The target is a META domain-containing protein from Parapedobacter tibetensis.

Target sequence: MIPFLLQIAGETQENSPVYIRFDKAKGSVNGFSGCNRFFGNFHNQDDYIKFNQLASTRMACAEAHKNKLEQEFLAILRDELLRFDVADQTLNIYKDDKLLLMFGLGPLEAL

Starting nanobody, numbered sequentially along the chain: EVQLQESGGGLVQAGGSLRLSCAASGRTYEIEFIGWFRQAPGKEREFVAEINLVVGVTYYADSVKGRFTISRDNAKNTVYLQMNSLKPEDTAVYYCAAAEFGSADFGYWGQGTQVTVSS

In silico complex, binder last:
């Protein structure tokens, strides 16, 4: 089951190719930020989550707006003080009580 | 463990077409990307095309854009490379390769299939 990005900074993402995967046993994270693969580690305690050592591949998107979205997405993940929750089959990432990322668990709609 | 088997290579005249297949078996649920690489005699192996198996996004080397198309059939765990408008410089051994989630590198490789384009 792979969470796909549904919202970033309040903006709905229709059919986004952006996804994130967690490996809780290894404390690692990986995914696809639209044009590039990314990899790193994560740690969560209570309702806080932090991503560390995020790296990505260096392919350029053909469309400039996708490059900007990718940079914004990765910048949010690199923030020092993120909170998260899981609600109604979504994974939600917050900064200062502001919803910055929403990922959906929607495997049945992946056509 | 993932195993990859290429097929579809052969001899074709310039301007012709071939379709290569890459059949993946084993723990295929761990694979994020499948790609095609090629190596001509005396040359280094070069990237040809790749496909993200999760979302279907594709990438091509400049030398093949517009002529080659990578696609997939998830029901059979097979990826294809449709090669059109073939040129003698496309002559090479073509390798299928797979990358696991969380890896920057293609860690699994097939044995290769020969493509020869005669003038």
């Amino acid at each position: 089951m792979i969470p796909f990005l549904l919202q970033i900074a309040g903006e709905t993402q229709e059919n986004s190719p952006v996804y994130i995967r967690f490996d809780k046993a290894k404390g690692s994270v990986n995914g696809f930020s639209g044009c590039n693969r990314f990899f790193g580690n994560f740690h969560n305690q209570d309702d806080y989550i932090k991503f560390n050592q995020l790296a990505s591949t260096r392919m350029a998107c053909a469309e400039a707006h996708k490059n900007k979205l990718e940079q914004e997405f990765l910048a949010i993940l690199r923030d020092e003080l993120l909170r998260f929750d899981v609600a109604d089959q979504t994974l939600n990432i917050y900064k200062d009580d502001k919803l910055l990322l929403m990922f959906g668990l929607g495997p049945l709609e992946a056509l | 463990e993932v195993q990859l088997q290429e097929s579809g290579g052969g001899l074709v005249q310039a301007g012709g077409s071939l379709r290569l297949s890459c059949a993946a078996s084993g723990r295929t649920y761990e694979i994020e990307f499948i790609g095609w690489f090629r190596q001509a005699p005396g040359k280094e192996r070069e990237f040809v095309a790749e496909i993200n198996l999760v979302v279907g996004v594709t990438y091509y080397a400049d030398s093949v854009k517009g002529r080659f198309t990578i696609s997939r059939d998830n029901a059979k765990n097979t990826v294809y490379l449709q090669m059109n408008s073939l040129k003698p410089e496309d002559t090479a051994v073509y390798y299928c390769a797979a990358a696991e989630f969380g890896s920057a590198d293609f860690g699994y490789w097939g044995q290769g299939t020969q493509v020869t384009v005669s003038s």

All structures and binding changes here are computed predictions, not measurements.

## Mutant 1

Should I expect tyrosine in place of the binder's Asn52 to leave binding intact, or change it?

Result: Change it, for the worse, by prediction. Asn52, in CDR2, hydrogen-bonds to the target's Tyr19. The mutant has no reliable pose, but a bulky ring probably cannot reproduce the small amide's bond.

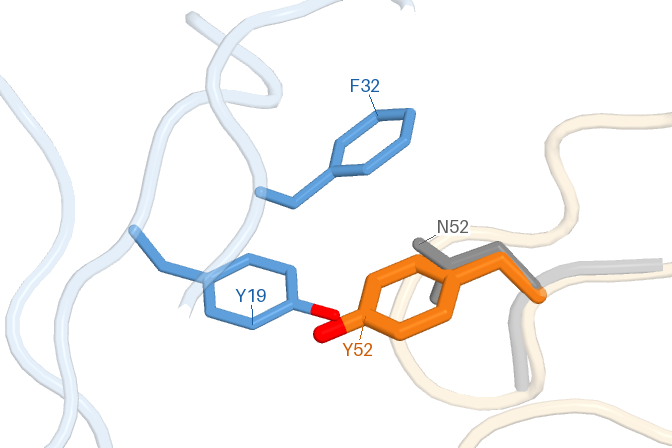
Tyrosine in place of Asn52, overlaid on the earlier pose near target Tyr19 and Phe32, with the old side chain gray, the new orange and target residues blue. Here and below, any dashes link polar atoms that lie close in one sampled model; the text counts only contacts that most of the models share.

## Mutant 2

True or false: isoleucine in place of the binder's Val55 changes binding very little.

Result: False; predicted binding deteriorates. This CDR2 valine nestles against the target's Phe4, Pro17, Tyr19 and Phe32. The mutant cannot be placed with confidence, suggesting that this hydrophobic patch is sensitive to even one extra carbon.

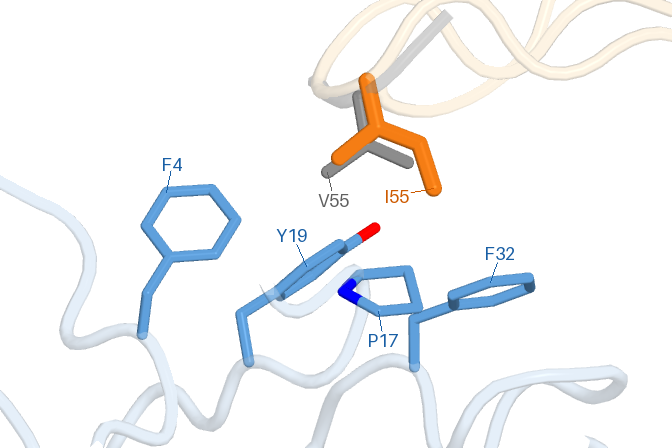
Isoleucine in place of Val55, with target Phe4, Pro17, Tyr19 and Phe32.

## Mutant 3

Tell me whether methionine in place of the binder's Phe33 affects binding.

Result: It seems to: modelled binding improves, and this becomes the incumbent, the best design so far. In CDR1, phenylalanine touches the target's Phe32 and Arg37, while methionine touches only Arg37. A flexible chain may fit more comfortably, though the contacts alone do not explain the gain.

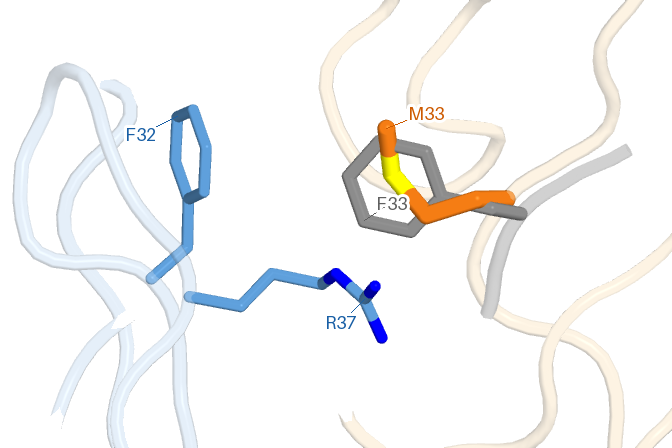
Methionine in place of Phe33, with target Phe32 and Arg37.

## Mutant 4

Does tyrosine in place of the binder's Gly102 favour binding or disfavour it?

Result: Disfavours it, by prediction. The CDR3 glycine grazes the target's Asn30 and Phe39, whereas tyrosine rests on Asn30. Elsewhere, binder Glu50 gains contact with target Met59, but binder Tyr59 loses its hydrogen bond to the backbone of target Cys35. Accommodating the ring may shift the binder.

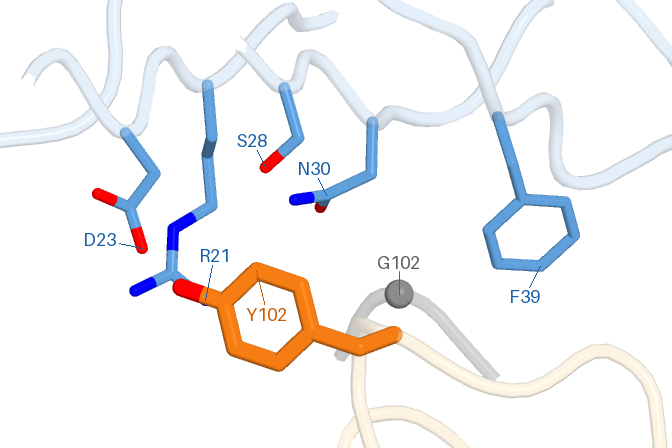
Tyrosine in place of Gly102, with target Arg21, Asn30 and Phe39.

## Mutant 5

How does the binder with asparagine in place of Glu32 fare against the incumbent?

Result: It fares far worse in the prediction. Glu32, in CDR1, hydrogen-bonds to the target's Tyr19 and lies against Arg37, with which it forms a salt bridge. No dependable pose emerges with asparagine, which is shorter and neutral and probably cannot serve both partners.

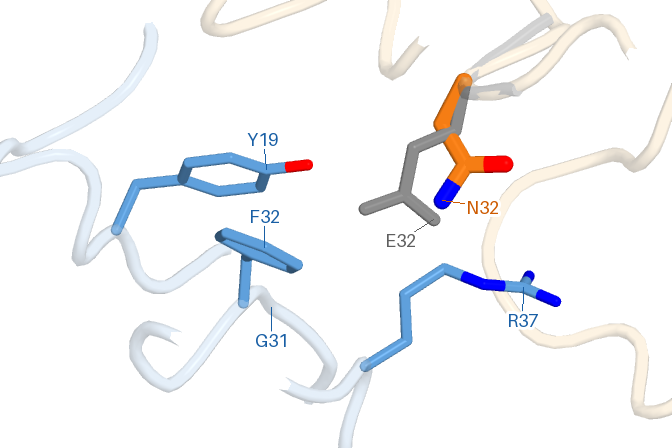
Asparagine in place of Glu32, overlaid on the earlier pose near target Tyr19 and Arg37.

## Mutant 6

Assess whether isoleucine in place of the binder's Glu32, with glutamine in place of Leu53, damages binding.

Result: It does; predicted binding suffers greatly, and the pose is uncertain. Isoleucine cannot make glutamate's polar bonds to the target's Tyr19 and Arg37. Leu53, in CDR2, has no stable target contact, so position 32 is the likelier cause, although this pair cannot establish that.

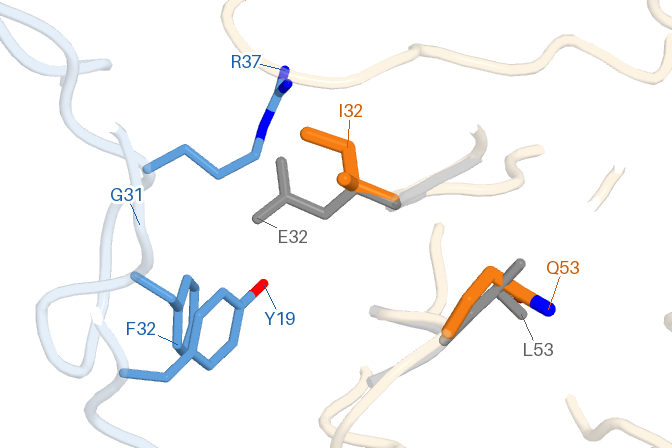
Isoleucine in place of Glu32 and glutamine in place of Leu53, overlaid on the earlier pose near target Tyr19 and Arg37.

## Mutant 7

Should I expect glutamine in place of the binder's Met33, leucine in place of both Asn52 and Ala104, and tyrosine in place of Val57 to leave binding intact?

Result: No, the predicted change is much for the worse, with no reliable pose. Met33 touches target Arg37, Asn52 bonds to target Tyr19, and Val57 meets target Phe32. Ala104, in CDR3, touches target Phe39 and bonds through its backbone to Arg37. With all these disturbed together, no single replacement can be blamed.

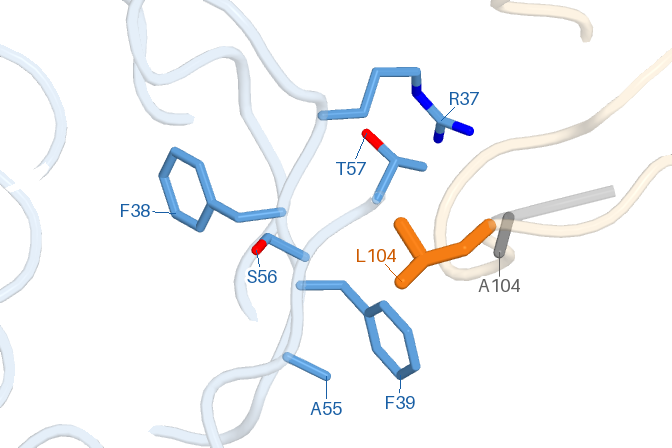
Leucine in place of Ala104, with target Arg37, Phe38, Phe39 and Ala55 to Thr57.

## Mutant 8

True or false: serine in place of the binder's Gly102 changes binding very little.

Result: True, as modelled, and the incumbent stays. Serine brushes the target's Phe39, as glycine does, but no longer Asn30. The backbone of binder Glu100 gains a hydrogen bond to target Arg37, without evident benefit. This spot seems to tolerate a small side chain better than a ring.

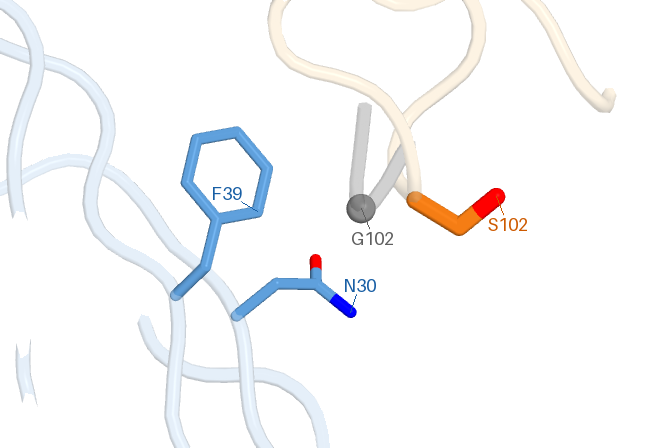
Serine in place of Gly102, with target Asn30 and Phe39.

## Mutant 9

Tell me whether phenylalanine in place of the binder's Glu32, with methionine in place of Asn52, affects binding.

Result: It seems to: predicted binding weakens sharply, and no trustworthy pose remains. Both original residues hydrogen-bond to the target's Tyr19. Two hydrophobic replacements would leave its hydroxyl without those partners and remove the charge facing target Arg37.

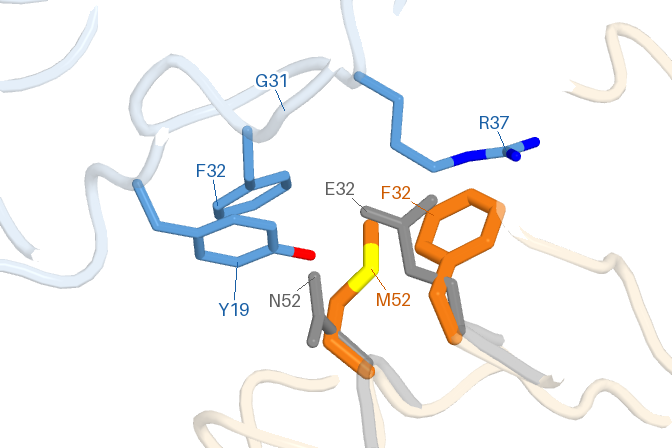
Phenylalanine in place of Glu32 and methionine in place of Asn52, overlaid on the earlier pose near target Tyr19 and Arg37.

## Mutant 10

Do aspartate in place of the binder's Ser103 and tyrosine in place of Ala104 favour binding or disfavour it?

Result: They favour it in the model, and both join the incumbent. These CDR3 positions keep their backbone hydrogen bonds to the target's Arg37. Tyrosine retains alanine's contact with target Phe39 and also reaches Thr57. The wider coverage may help, as may a negative charge near arginine, but the effects are not separated.

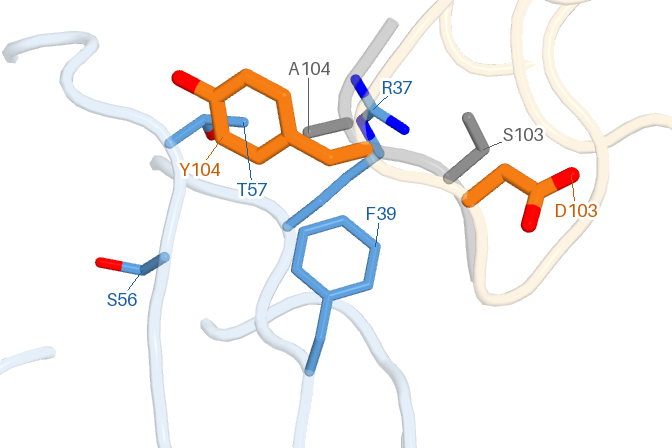
Tyrosine in place of Ala104 and aspartate in place of Ser103, with target Arg37, Phe39 and Thr57.

## Mutant 11

How does the binder fare with aspartate in place of Glu32, lysine in place of Val57, isoleucine in place of Phe101 and asparagine in place of Tyr104?

Result: It fares far worse than the incumbent by prediction, with no settled pose. Aspartate shortens the reach to target Tyr19, and lysine brings charge to target Phe32. The others remove rings that lie against target Ile2 and Arg21 (Phe101) and Phe39 and Thr57 (Tyr104). Any of these could contribute.

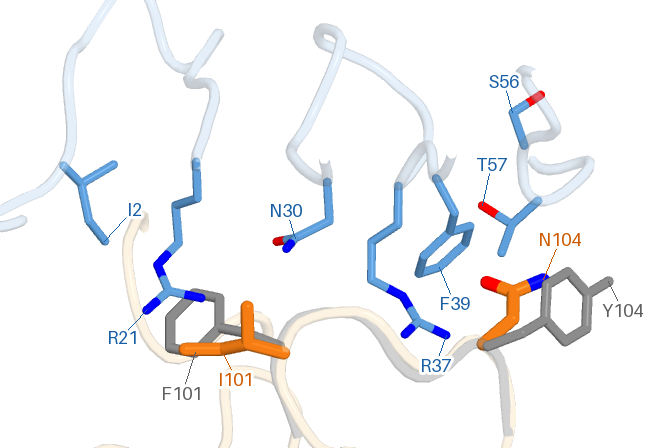
Asparagine in place of Tyr104 and isoleucine in place of Phe101, overlaid on the earlier pose near target Ile2, Arg21, Phe39 and Thr57.

## Mutant 12

Assess whether valine in place of the binder's Leu53, aspartate in place of Gly56, isoleucine in place of Val57 and leucine in place of Tyr104 damage binding.

Result: They don't; computed binding improves, and all four are carried forward. Leu104 keeps the backbone bond to the target's Arg37 and extends tyrosine's contacts with Phe39 and Thr57 to Arg37, Phe38, Ala55 and Ser56. Ile57 adds target Pro17 to Phe32, and binder Glu32 and Phe101 gain packing against target Tyr19. Val53 and Asp56 make no lasting contact. Closer hydrophobic packing is a plausible reason, though no replacement is isolated.

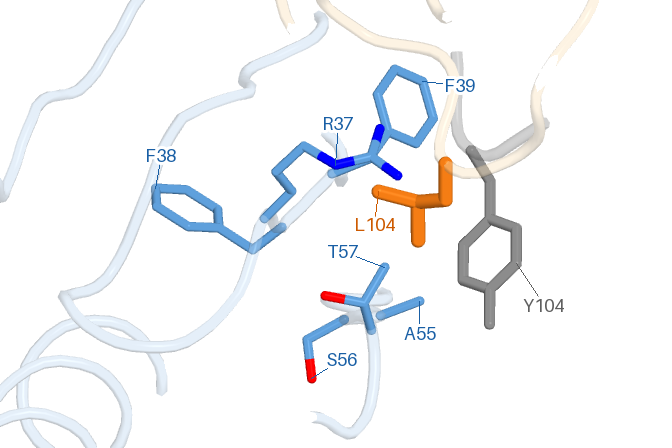
Leucine in place of Tyr104, with target Arg37, Phe38, Phe39 and Ala55 to Thr57.

## Mutant 13

Should I expect glycine in place of the binder's Tyr59 to leave binding intact, or change it?

Result: Change it, for the better, by prediction, giving a new incumbent. The CDR2 tyrosine bonds to the backbone of target Cys35 and leans on target Met59, which glycine only skims. Binder Asn52 gains contact with target Phe32, while binder Glu32 loses its packing on target Tyr19. Removing the ring may let CDR2 settle differently, but the contacts offer no clear explanation.

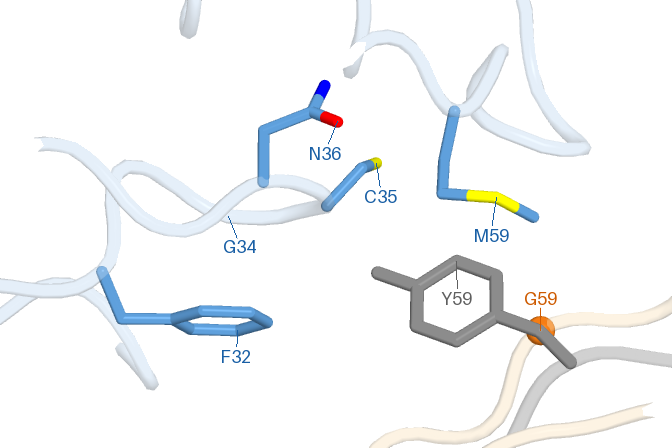
Glycine in place of Tyr59, with target Phe32, Cys35 and Met59.

## Mutant 14

True or false: isoleucine in place of the binder's Glu32 changes binding very little.

Result: False; predicted binding deteriorates severely, leaving no credible pose. Made alone this time, the replacement removes the hydrogen bond to the target's Tyr19 and the acid beside Arg37. Hydrophobic bulk appears to be no substitute for them.

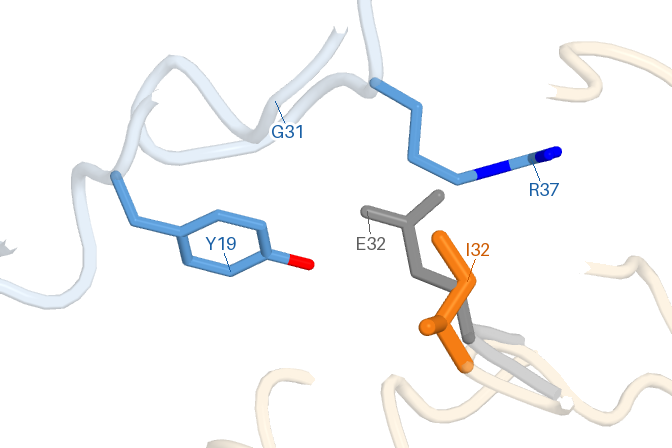
Isoleucine in place of Glu32, overlaid on the earlier pose near target Tyr19 and Arg37.

## Mutant 15

Tell me whether phenylalanine in place of the binder's Met33, serine in place of Asp103, lysine in place of Leu104 and tyrosine in place of Phe106 affect binding.

Result: They seem to: modelled binding weakens greatly, and the pose is unresolved. All four original residues meet the target's Arg37, Phe106 only faintly. Losing an acid and adding lysine could repel that arginine, and Leu104's packing is also at stake, but the causes cannot be untangled.

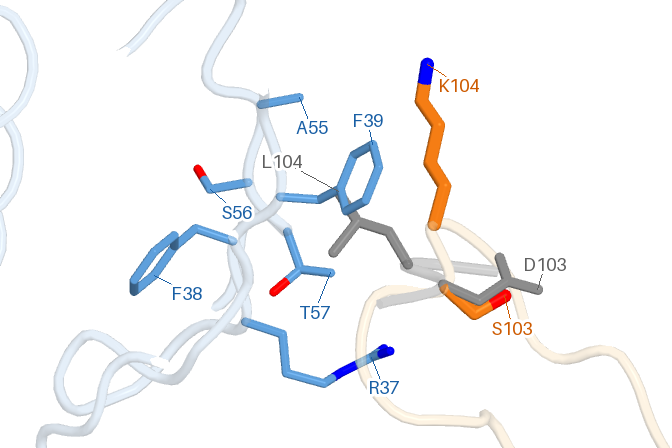
Lysine in place of Leu104 and serine in place of Asp103, overlaid on the earlier pose near target Arg37, Phe39 and Thr57.

## Mutant 16

Does methionine in place of the binder's Val55 favour binding or disfavour it?

Result: Strongly disfavours it, by prediction, with no convincing pose. Methionine is hydrophobic too, but its longer chain probably suits the target's Phe4, Pro17, Tyr19 and Phe32 less well than compact valine does.

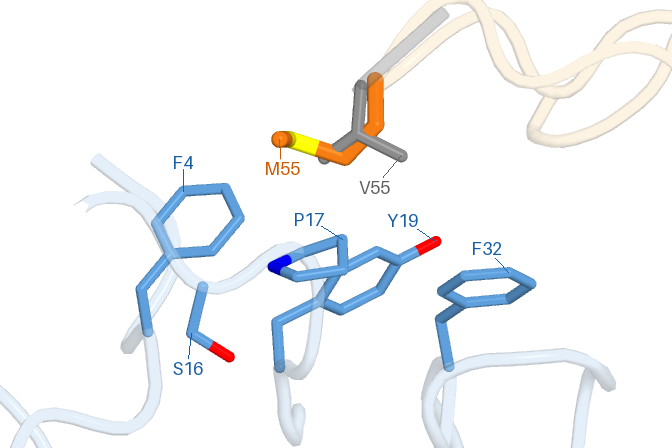
Methionine in place of Val55, with target Phe4, Pro17, Tyr19 and Phe32.

## Mutant 17

How does isoleucine in place of the binder's Val55 fare in the present incumbent?

Result: It fares far worse in the model. Isoleucine touches the same target residues as valine, yet binder Glu50 loses target Met59 and binder Asn52 loses target Phe32. The extra carbon may push neighbouring parts of CDR2 away.

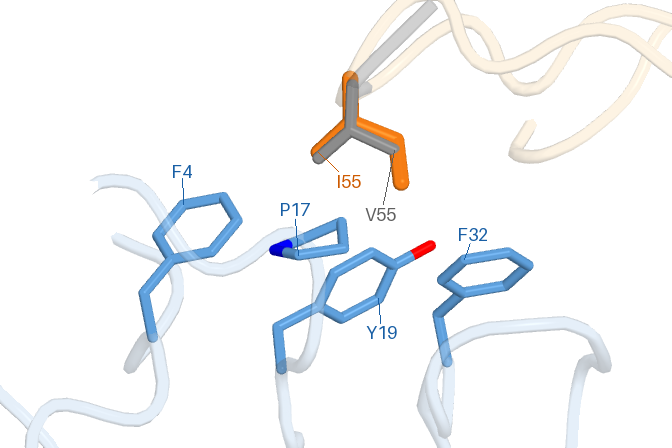
Isoleucine in place of Val55, with target Phe4, Pro17, Tyr19 and Phe32.

## Mutant 18

Assess whether isoleucine in place of the binder's Met33, Val54 and Val55, with serine in place of Val53, damages binding.

Result: It does; predicted binding suffers heavily, and the binder cannot be confidently placed. Met33 touches target Arg37, Val54 touches target Ile2 and Tyr19, and Val53 has no regular partner. Isoleucine at binder position 55 is unfavourable alone, so little can be learned about the others.

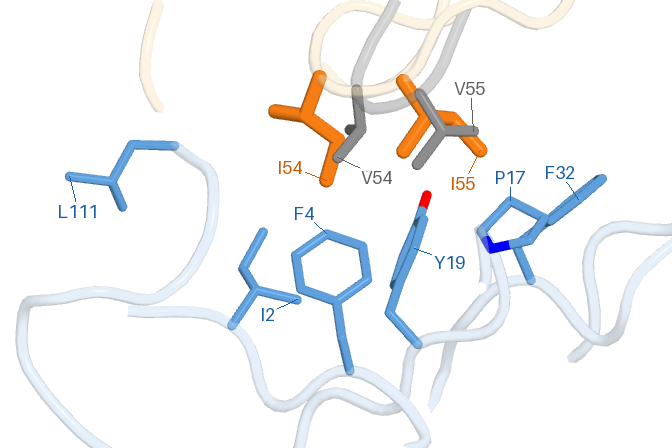
Isoleucine in place of Val55 and Val54, with target Ile2, Phe4, Pro17, Tyr19 and Phe32.

## Mutant 19

Should I expect phenylalanine in place of both the binder's Met33 and Leu104 to leave binding intact, or change it?

Result: Change it, much for the worse, by prediction, with no reliable pose. Both original residues lie against the target's Arg37, and two rigid rings may crowd it. Tyrosine at binder position 104 was accommodated earlier, so a ring there is not necessarily the cause.

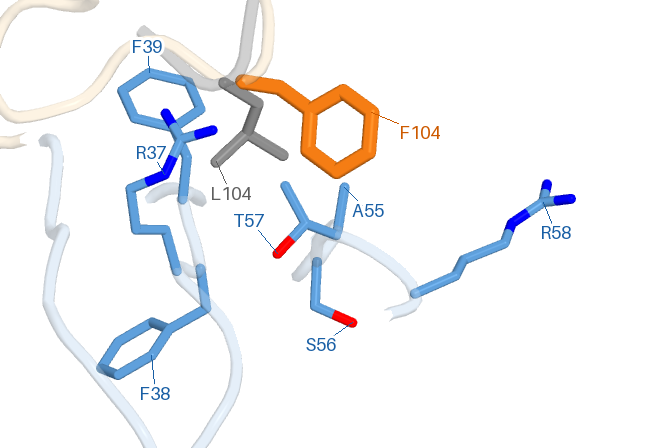
Phenylalanine in place of Leu104, overlaid on the earlier pose near target Arg37, Phe38, Phe39 and Ala55 to Thr57.

## What does this target want from a binder?

The best design is mutant 13: EVQLQESGGGLVQAGGSLRLSCAASGRTYEIEMIGWFRQAPGKEREFVAEINVVVDITGYADSVKGRFTISRDNAKNTVYLQMNSLKPEDTAVYYCAAAEFGDLDFGYWGQGTQVTVSS

It carries Met33, Val53, Asp56, Ile57, Gly59, Asp103 and Leu104. Its interface is confidently modelled, and its predicted binding is far better than the starting nanobody's.

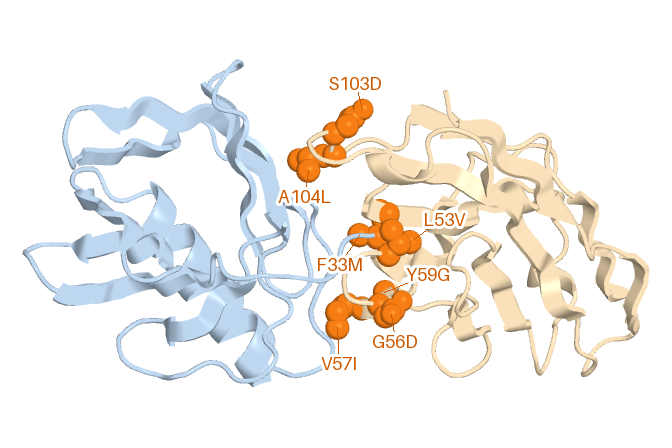
The final complex, with the target pale blue, the binder pale orange and side chains that differ from the start as orange spheres.

The predictions favour polar partners for Tyr19, on a target strand: glutamate at binder position 32, which also meets target Arg37, and asparagine at 52. Every mutant replacing either fares worse.

Beside these, they favour closely fitted hydrophobic side chains. Binder Val54, Val55 and Ile57 together cover the target's Ile2, Phe4, Pro17, Tyr19 and Phe32, with valine preferred at 55. Binder Phe101 covers target Ile2 and Arg21, and binder Phe47 and Glu50 meet target Met59.

Around the target's Arg37, the favoured design has flexible methionine at binder position 33 and backbone hydrogen bonds from 103 and 104. Leu104 bridges the target's Arg37 to Phe39 strand and its Ala55 to Thr57 loop, although this leucine and Asp103 enter only alongside other replacements.

The predictions argue against removing the polar partners of target Tyr19, enlarging binder Val55, or placing tyrosine at binder positions 59 or 102, where glycine does better.